Researcher: The target is an RNA polymerase sigma-70 factor of the ECF subfamily.

Target sequence: MNQKEFLVFVEPIKDKMYRLSLRLLVSKEAAQDAVQEVFVKLWSKRDNLKNYNNAHAFAMTVTKNHCLDQLKLKNNNNLRIVHSNYEDENKSLQKHLEAKNELEIVAEIIKQLSEQEQTLIQLRDVEQLDYEEIIEITGMKPTAIRVALSRARKKIRKEILKKHRYGTV

Starting minibinder: MLLTDEQTNHLDRIAINHIMNAMRNFALFERSKDGEDRKEYLRLLLEYLEKFRATLRIRRRGKEAQEAAEAAAQ

A model of the two together, with the target as the first chain:
């Protein structure tokens, strides 16, 4: 595979790789770095990409594994929402504070999910990958993926509705 | 209005998509130092959050309709 063919191969998935990396690393700079490092890894294995039934699913798997390795090295819990002193002087400030409270509740619920459950939600519900692609990325059986997603979605919905009573608290 | 299991799963998927995108843009807002980027991330997170709230209202109305139908069947 030459450089031109490789660029054609990565172009359809690079935004999905970035969004997954951003989800896991919670840093624009770290996500950009992760995508570039994954491109280097894919390039080094470019002649092996022909052997995959779904090379794009493989690329997403490499991205996921790279990001999880980066989290282990940094011991970083990137879903934590931190207060910021940056202020917008208008109604945006009030709406930002309301959004922060609501999102902190959701972040707590998401932390109750395993890394695998969070990955499945990202791949299926955010990135809208086909089940076949998710099977190749995760190595899970189709029924296990469907059950895990259904349980994760129901748990998120149930906990959000319980805690989010529109002005409760 | 009664929701099928498939319609319920679809609504849950939509709600999750919205809230996950809201959380992503909130994290980008909190970590970004560029003023124009921060404005865009704030706009997006508020838009996704409102869509999430709208989806939850639909789910709540469906639950209320189901409860009313079950009560009427007694």
């Amino acid at each position: 595979m030459n450089q031109k063919e490789f660029l054609v191969f990565v172009e359809p998935i690079k935004d999905k790789m970035y969004r997954l990396s951003l989800r896991l690393l919670v840093s624009k700079e770290a996500a950009q770095d992760a995508v570039q490092e994954v491109f280097v890894k894919l390039w080094s294995k470019r002649d092996n990409l022909k052997n995959y039934n779904n090379a794009h699913a493989f690329a997403m798997t490499v991205t996921k594994n790279h990001c999880l390795d980066q989290l282990k090295l940094k011991n970083n819990n990137n879903l934590r929402i931190v207060h910021s002193n940056y202020e917008d002087e208008n109604k945006s400030l009030q709406k930002h504070l309301e959004a922060k409270n609501e999102l902190e509740i959701v972040a707590e619920i998401i932390k109750q999910l395993s890394e695998q459950e969070q990955t499945l939600i990202q791949l299926r519900d955010v990135e809208q990958l086909d089940y076949e692609e998710i099977i190749e990325i995760t190595g899970m059986k189709p029924t296990a993926i469907r059950v895990a997603l259904s349980r994760a979605r129901k748990k998120i919905r149930k906990e959000i509705l319980k805690k989010h009573r529109y002005g409760t608290v | 209005m009664l929701l099928t299991d498939e319609q319920t799963n679809h609504l849950d998927r939509i709600a999750i998509n919205h809230i996950m995108n809201a959380m992503r843009n909130f994290a980008l807002f909190e970590r970004s130092k560029d003023g124009e980027d921060r404005k865009e991330y704030l706009r997006l997170l508020l838009e996704y959050l409102e869509k999430f709230r709208a989806t939850l209202r639909i789910r709540r109305r469906g639950k209320e309709a189901q409860e009313a139908a079950e009560a009427a069947a007694q």

Modeller: All the structures and binding effects discussed here are computed, not measured.

Researcher: What does p.Asn21Tyr do? The binder's Asn21, in helix 1, only grazes the target's Val126.

Modeller: Predicted binding is about the same, so the starting design remains the running best. The tyrosine finds no lasting partner, which suggests that extra bulk here has little to offer. Elsewhere, binder Glu30 loses its hydrogen bond to target His96, and binder Leu56 its contact with target Leu161.

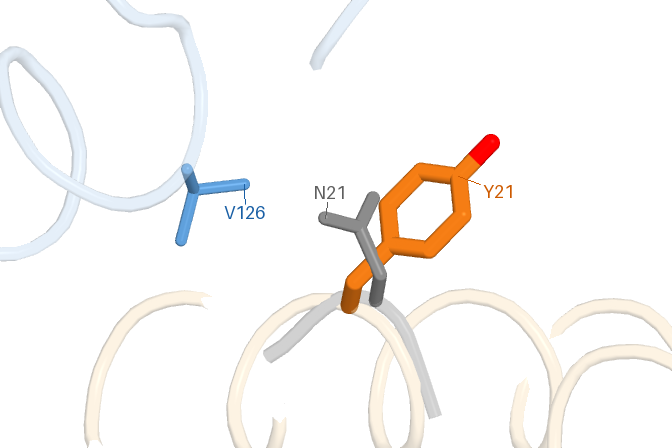
The p.Asn21Tyr site with target Val126, showing the old side chain in gray, the new one in orange and the target's residues in blue. Here and below, any dashes link polar atoms that lie close in one sampled model; the discussion ignores those that don't recur across predictions.

Researcher: How about p.Ile19Gln? This helix 1 isoleucine rests against the target's Leu103 and Val106.

Modeller: The variant is predicted to bind more weakly and is set aside. It cannot be placed reliably on the target, so its contacts are unknown. A polar amide probably makes a poor partner for those two hydrophobic side chains.

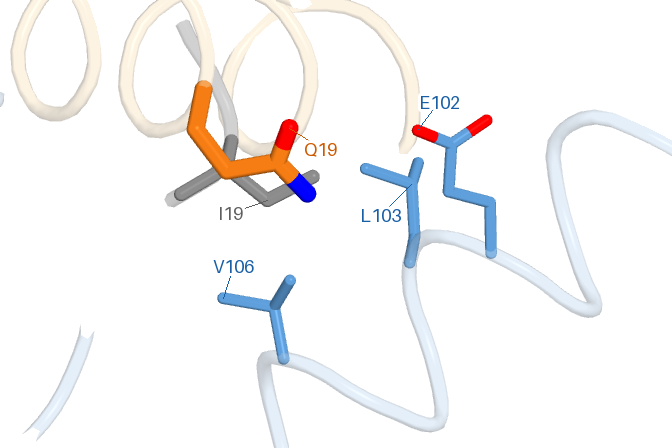
The p.Ile19Gln site with target Glu102, Leu103 and Val106.

Researcher: Binder Asp12, also in helix 1, lies against target Arg153 and Arg157, forming a salt bridge with the latter. What happens with p.Asp12Asn?

Modeller: Weaker binding is predicted, and aspartate stays. No dependable bound arrangement emerges. Asparagine is nearly the same size but neutral, so the likely cost is the missing negative charge beside the arginines.

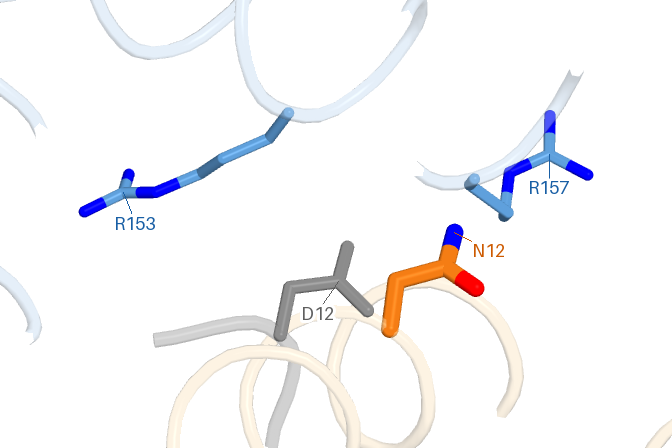
The p.Asp12Asn site with target Arg153 and Arg157.

Researcher: And p.Phe29Asn, further along helix 1, where the phenylalanine leans on target His96?

Modeller: This one is predicted to bind more weakly, so Phe29 is retained. Its placement is too uncertain to describe new contacts. Presumably a small amide cannot replace the broad surface that an aromatic ring offers the histidine.

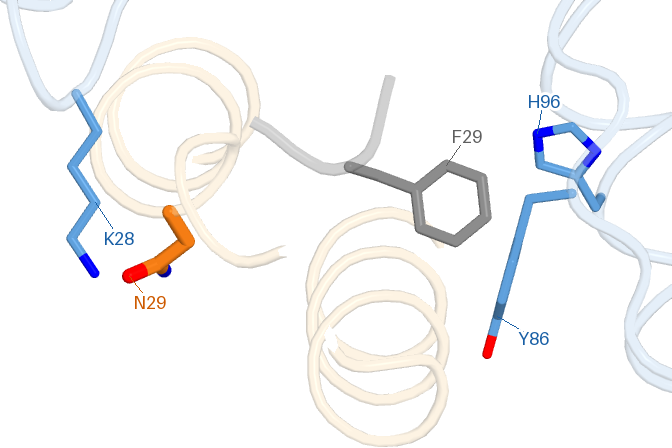
The p.Phe29Asn variant laid onto the earlier design's pose, with target Lys28, Tyr86 and His96.

Researcher: Arg13 in binder helix 1 forms a salt bridge with target Asp125. It also touches target Arg153 and sits near the positive charges of both that residue and target Arg124. What does p.Arg13Glu give?

Modeller: Predicted binding hardly changes, and the running best stands. Glutamate still touches Arg153, but now puts a negative charge near Asp125. With both charges present in this patch, the reversal may simply exchange one repulsion for another.

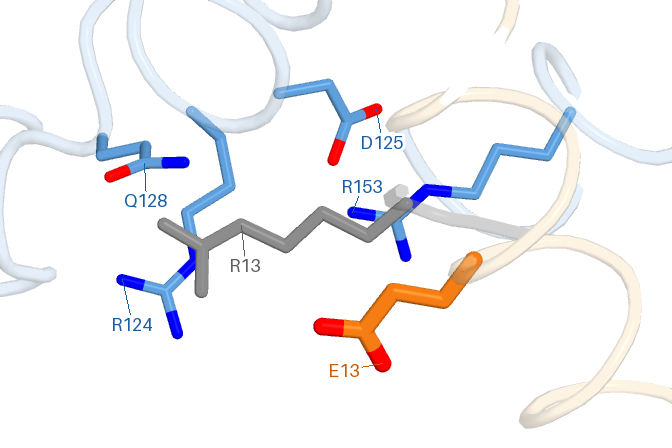
The p.Arg13Glu site with target Arg124, Asp125, Gln128 and Arg153.

Researcher: What about p.Asp12Gln, replacing the aspartate that contacts target Arg153 and pairs with Arg157?

Modeller: It is predicted to bind more weakly and is not kept. There is no trustworthy pose to inspect, but glutamine is neutral and longer, so it would give up the salt bridge and might also fit less well.

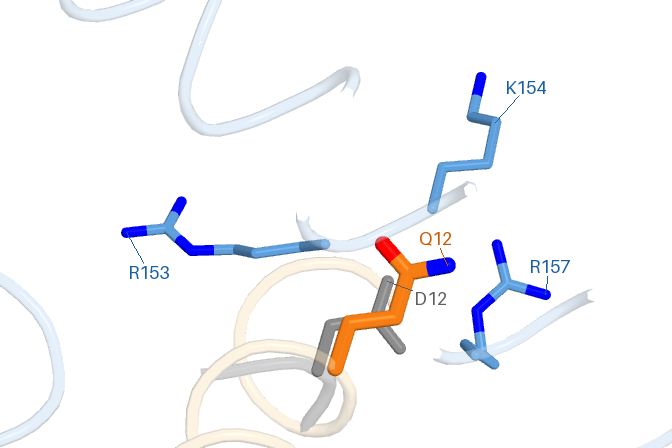
The p.Asp12Gln variant laid onto the earlier design's pose, with target Arg153, Lys154 and Arg157.

Researcher: In helix 2, binder Leu56 touches target Leu161. How does p.Leu56Met fare?

Modeller: That variant is predicted to bind more tightly and becomes the running best. Methionine keeps Leu161 and also reaches target Ile160 and Tyr166. Its longer, flexible chain probably follows this hydrophobic surface better. The gain comes although binder Met23 loses contact with target Ile110, and binder Glu30 its hydrogen bond to target His96.

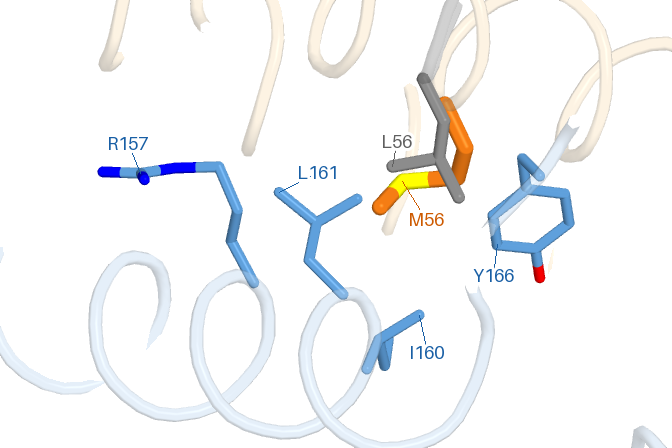
The p.Leu56Met site with target Arg157, Ile160, Leu161 and Tyr166.

Researcher: With Met56 in place, what comes of p.Phe26Met + p.Arg31Pro? Both are in helix 1, where Phe26 meets target Lys100 and Leu103, and Arg31 has no consistent target partner.

Modeller: The pair leaves predicted binding roughly level, and neither is carried forward. Met26 keeps both contacts and adds target His96 and Ala99, while Pro31 just brushes target Lys28. Binder Ala22 also meets Leu103, and binder Glu30 forms a salt bridge with Lys100. Proline's tendency to disturb helices might offset these additions, but the two mutations' effects cannot be separated.

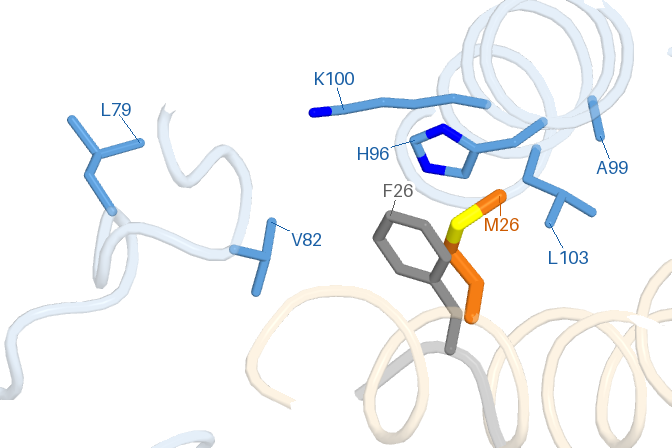
The p.Phe26Met site with target Leu79, Val82, His96, Ala99, Lys100 and Leu103.

Researcher: What if p.Asp12Met puts a hydrophobic chain where aspartate sits against target Arg153 and Arg157?

Modeller: The binder is then predicted to bind more weakly, so the running best is unchanged. Met12 touches Arg157 but has no salt bridge and no contact with Arg153. The binder shifts, and its Met56 leaves target Ile160. Nonpolar contact apparently cannot stand in for the charge pair.

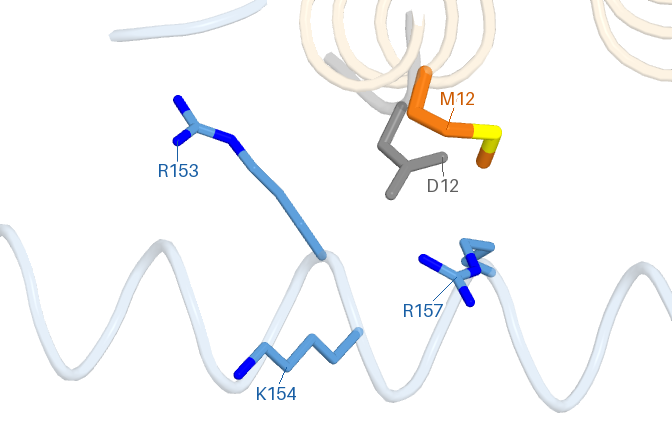
The p.Asp12Met site with target Arg153, Lys154 and Arg157.

Researcher: In the running best, Glu30 of helix 1 only skims target Ser84. Does p.Glu30Asn matter?

Modeller: Computed binding is much the same, and glutamate remains. The pose moves, with Asn30 against target Asn78. Binder Ile16 gains target Arg157, and binder Met20 gains target Ile121 and Asp125, while binder Asp12 and Arg13 withdraw from target Arg153. These changes may roughly cancel.

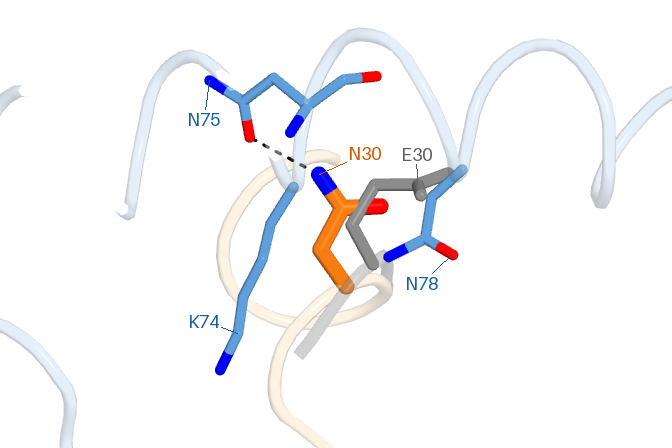
The p.Glu30Asn site with target Lys74, Asn75 and Asn78, the old binder laid onto the new pose.

Researcher: And p.Asp12Glu? It lengthens the acidic side chain that touches target Arg153 and bridges to Arg157.

Modeller: It is predicted to bind far more weakly, so Asp12 stays. No reliable pose is available to explain so large a drop. Since the charge is preserved, the inference is that this site also needs aspartate's short reach to position the carboxylate.

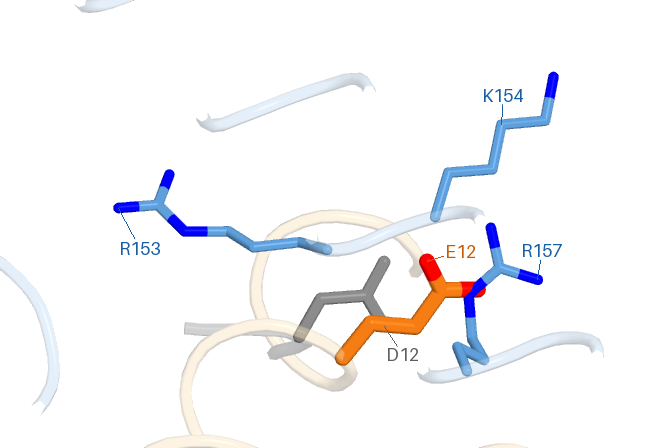
The p.Asp12Glu variant laid onto the earlier design's pose, with target Arg153, Lys154 and Arg157.

Researcher: Ala27 in binder helix 1 makes no persistent contact with the target. What follows from p.Ala27Gly?

Modeller: Essentially no change in predicted binding, and alanine is kept. Glycine makes no lasting contact either. It generally favors helices less than alanine does, but any such cost seems small here.

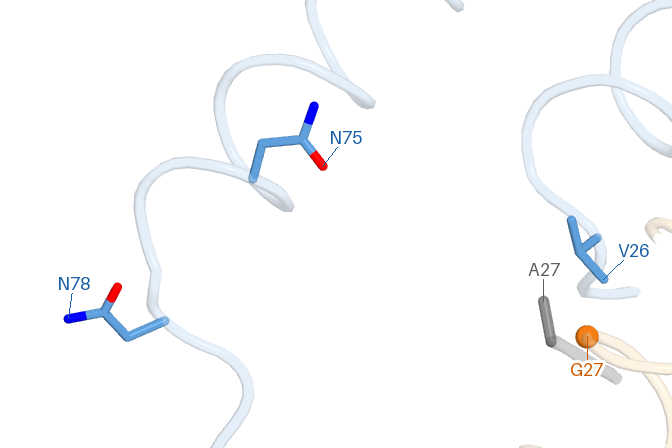
The p.Ala27Gly site with target Val26, Asn75 and Asn78.

Researcher: How does p.Arg13Ala compare? In the running best, this helix 1 arginine lies against target Arg153, with their positive charges close together.

Modeller: With alanine, the design is predicted to bind more tightly, making it the running best. Ala13 still touches Arg153. Binder Asn9 now meets target Ser150 and Arg153, and binder Met20 reaches target Arg23. A small neutral residue probably relieves the repulsion without creating another near target Asp125, as glutamate appeared to do.

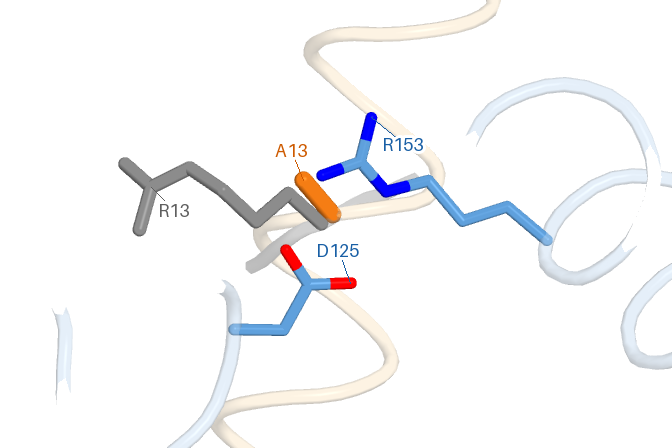
The p.Arg13Ala site with target Asp125 and Arg153.

Researcher: What about adding p.Ile19Val + p.Leu45Glu? Ile19 in helix 1 contacts target Leu103 and Val106, and Leu45 in helix 2 contacts target Ala99.

Modeller: Tighter binding is predicted, and both mutations join the running best. Val19 retains only Val106, while Glu45 rests against target His96 and hydrogen-bonds to it. Binder Phe29 gains target Leu93, binder Glu30 touches His96, and binder Lys39 forms a salt bridge with target Glu89. Binder Met20 and Met23 lose target Arg23 and Val106, respectively, and binder Arg24 moves away from target Arg19.

The new hydrogen bond may help, and valine, unlike glutamine, keeps position 19 hydrophobic. Neither mutation appears alone, however, so neither can take the credit.

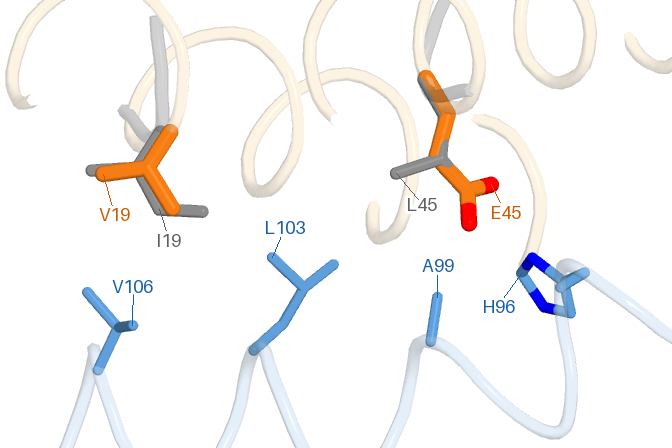
The p.Ile19Val + p.Leu45Glu sites with target His96, Ala99, Leu103 and Val106, the old binder laid onto the new pose.

Researcher: Binder Arg59, in helix 2, lies against target Arg157, close to its like charge. What is the effect of p.Arg59Leu?

Modeller: This variant is predicted to bind more tightly and takes over as the running best. Leucine maintains the contact with Arg157, likely preserving useful packing without the repulsion. Binder Thr8 also reaches Arg157, although binder Lys39 loses its salt bridge and binder Arg24 is again near target Arg19.

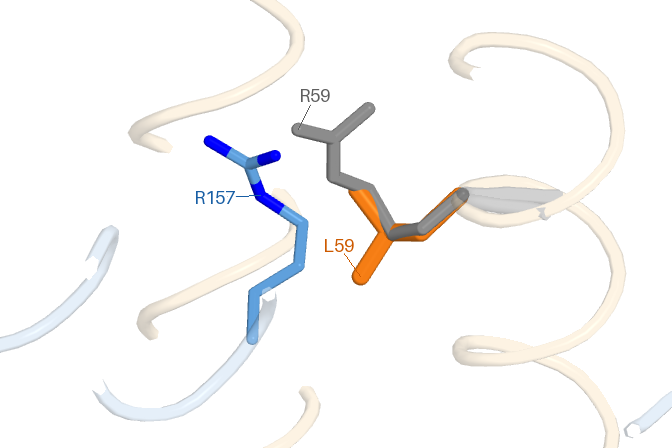
The p.Arg59Leu site with target Arg157, the old binder laid onto the new pose.

Researcher: On that background, binder Asp12 still touches target Arg153 and pairs with Arg157. What does p.Asp12Tyr do?

Modeller: The result is predicted to bind far more weakly and is dropped. Tyrosine lies against target Arg157 and Leu161, the salt bridge is gone, and the binder repositions. Its Thr8 loses Arg157, and its Asn9 loses target Ser150 and a hydrogen bond to Arg153. Binder Asn17 gains a hydrogen bond to the backbone of target Val126, and binder Met23 and Phe52 meet target Val106 and His164, respectively. These apparently cannot make up for a bulky neutral ring replacing the short acid.

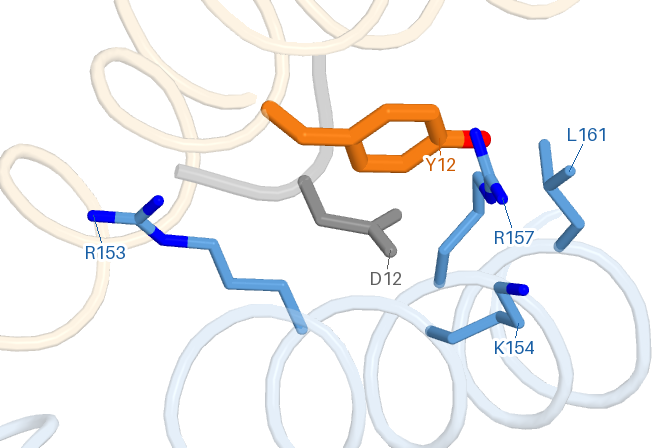
The p.Asp12Tyr site with target Arg153, Lys154, Arg157 and Leu161.

Researcher: Which design is best overall?

Modeller: The one carrying p.Arg13Ala + p.Ile19Val + p.Leu45Glu + p.Leu56Met + p.Arg59Leu. It is predicted to bind far more tightly than the start, and its interface is modelled with confidence.

Its sequence: MLLTDEQTNHLDAIAINHVMNAMRNFALFERSKDGEDRKEYLRLELEYLEKFRATMRILRRGKEAQEAAEAAAQ

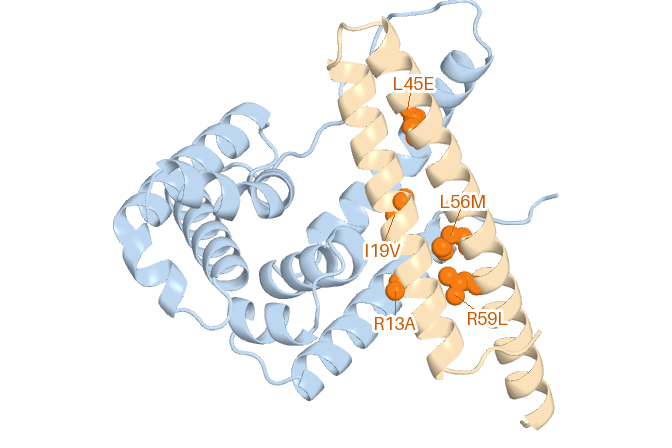
The whole final complex, with the target pale blue, the binder pale orange and the side chains that differ from the start as orange spheres.

Researcher: What does this target want from a binder?

Modeller: Around target Arg153 and Arg157, the predictions favor aspartate at binder position 12, supported by uncharged side chains: alanine at 13 and leucine at 59.

They also favor hydrophobic contacts along both helices. Binder Ile16 meets target Ile121 and Ile156, a branched nonpolar residue at 19 meets target Val106, and binder Met23 and Phe26 cover target Leu103. Binder Phe52 and a flexible methionine at 56 share target Ile160 and Tyr166. Around target His96, the favored design has an aromatic ring at 29 and hydrogen-bonding glutamates at 30 and 45, though 30 tolerates asparagine in an earlier background and the evidence for 45 comes from a paired change. Binder Asn17 bonds to the backbone of target Asp125, and binder Arg53 pairs with target Glu102. For unmutated positions, the case rests on modelled contacts alone.

The predictions argue against replacing Asp12, even with glutamate, against polar amides at 19 or 29, and against arginines at 13 or 59 facing the target's own. They show little to gain from the changes at 21 and 27, which scarcely engage the target.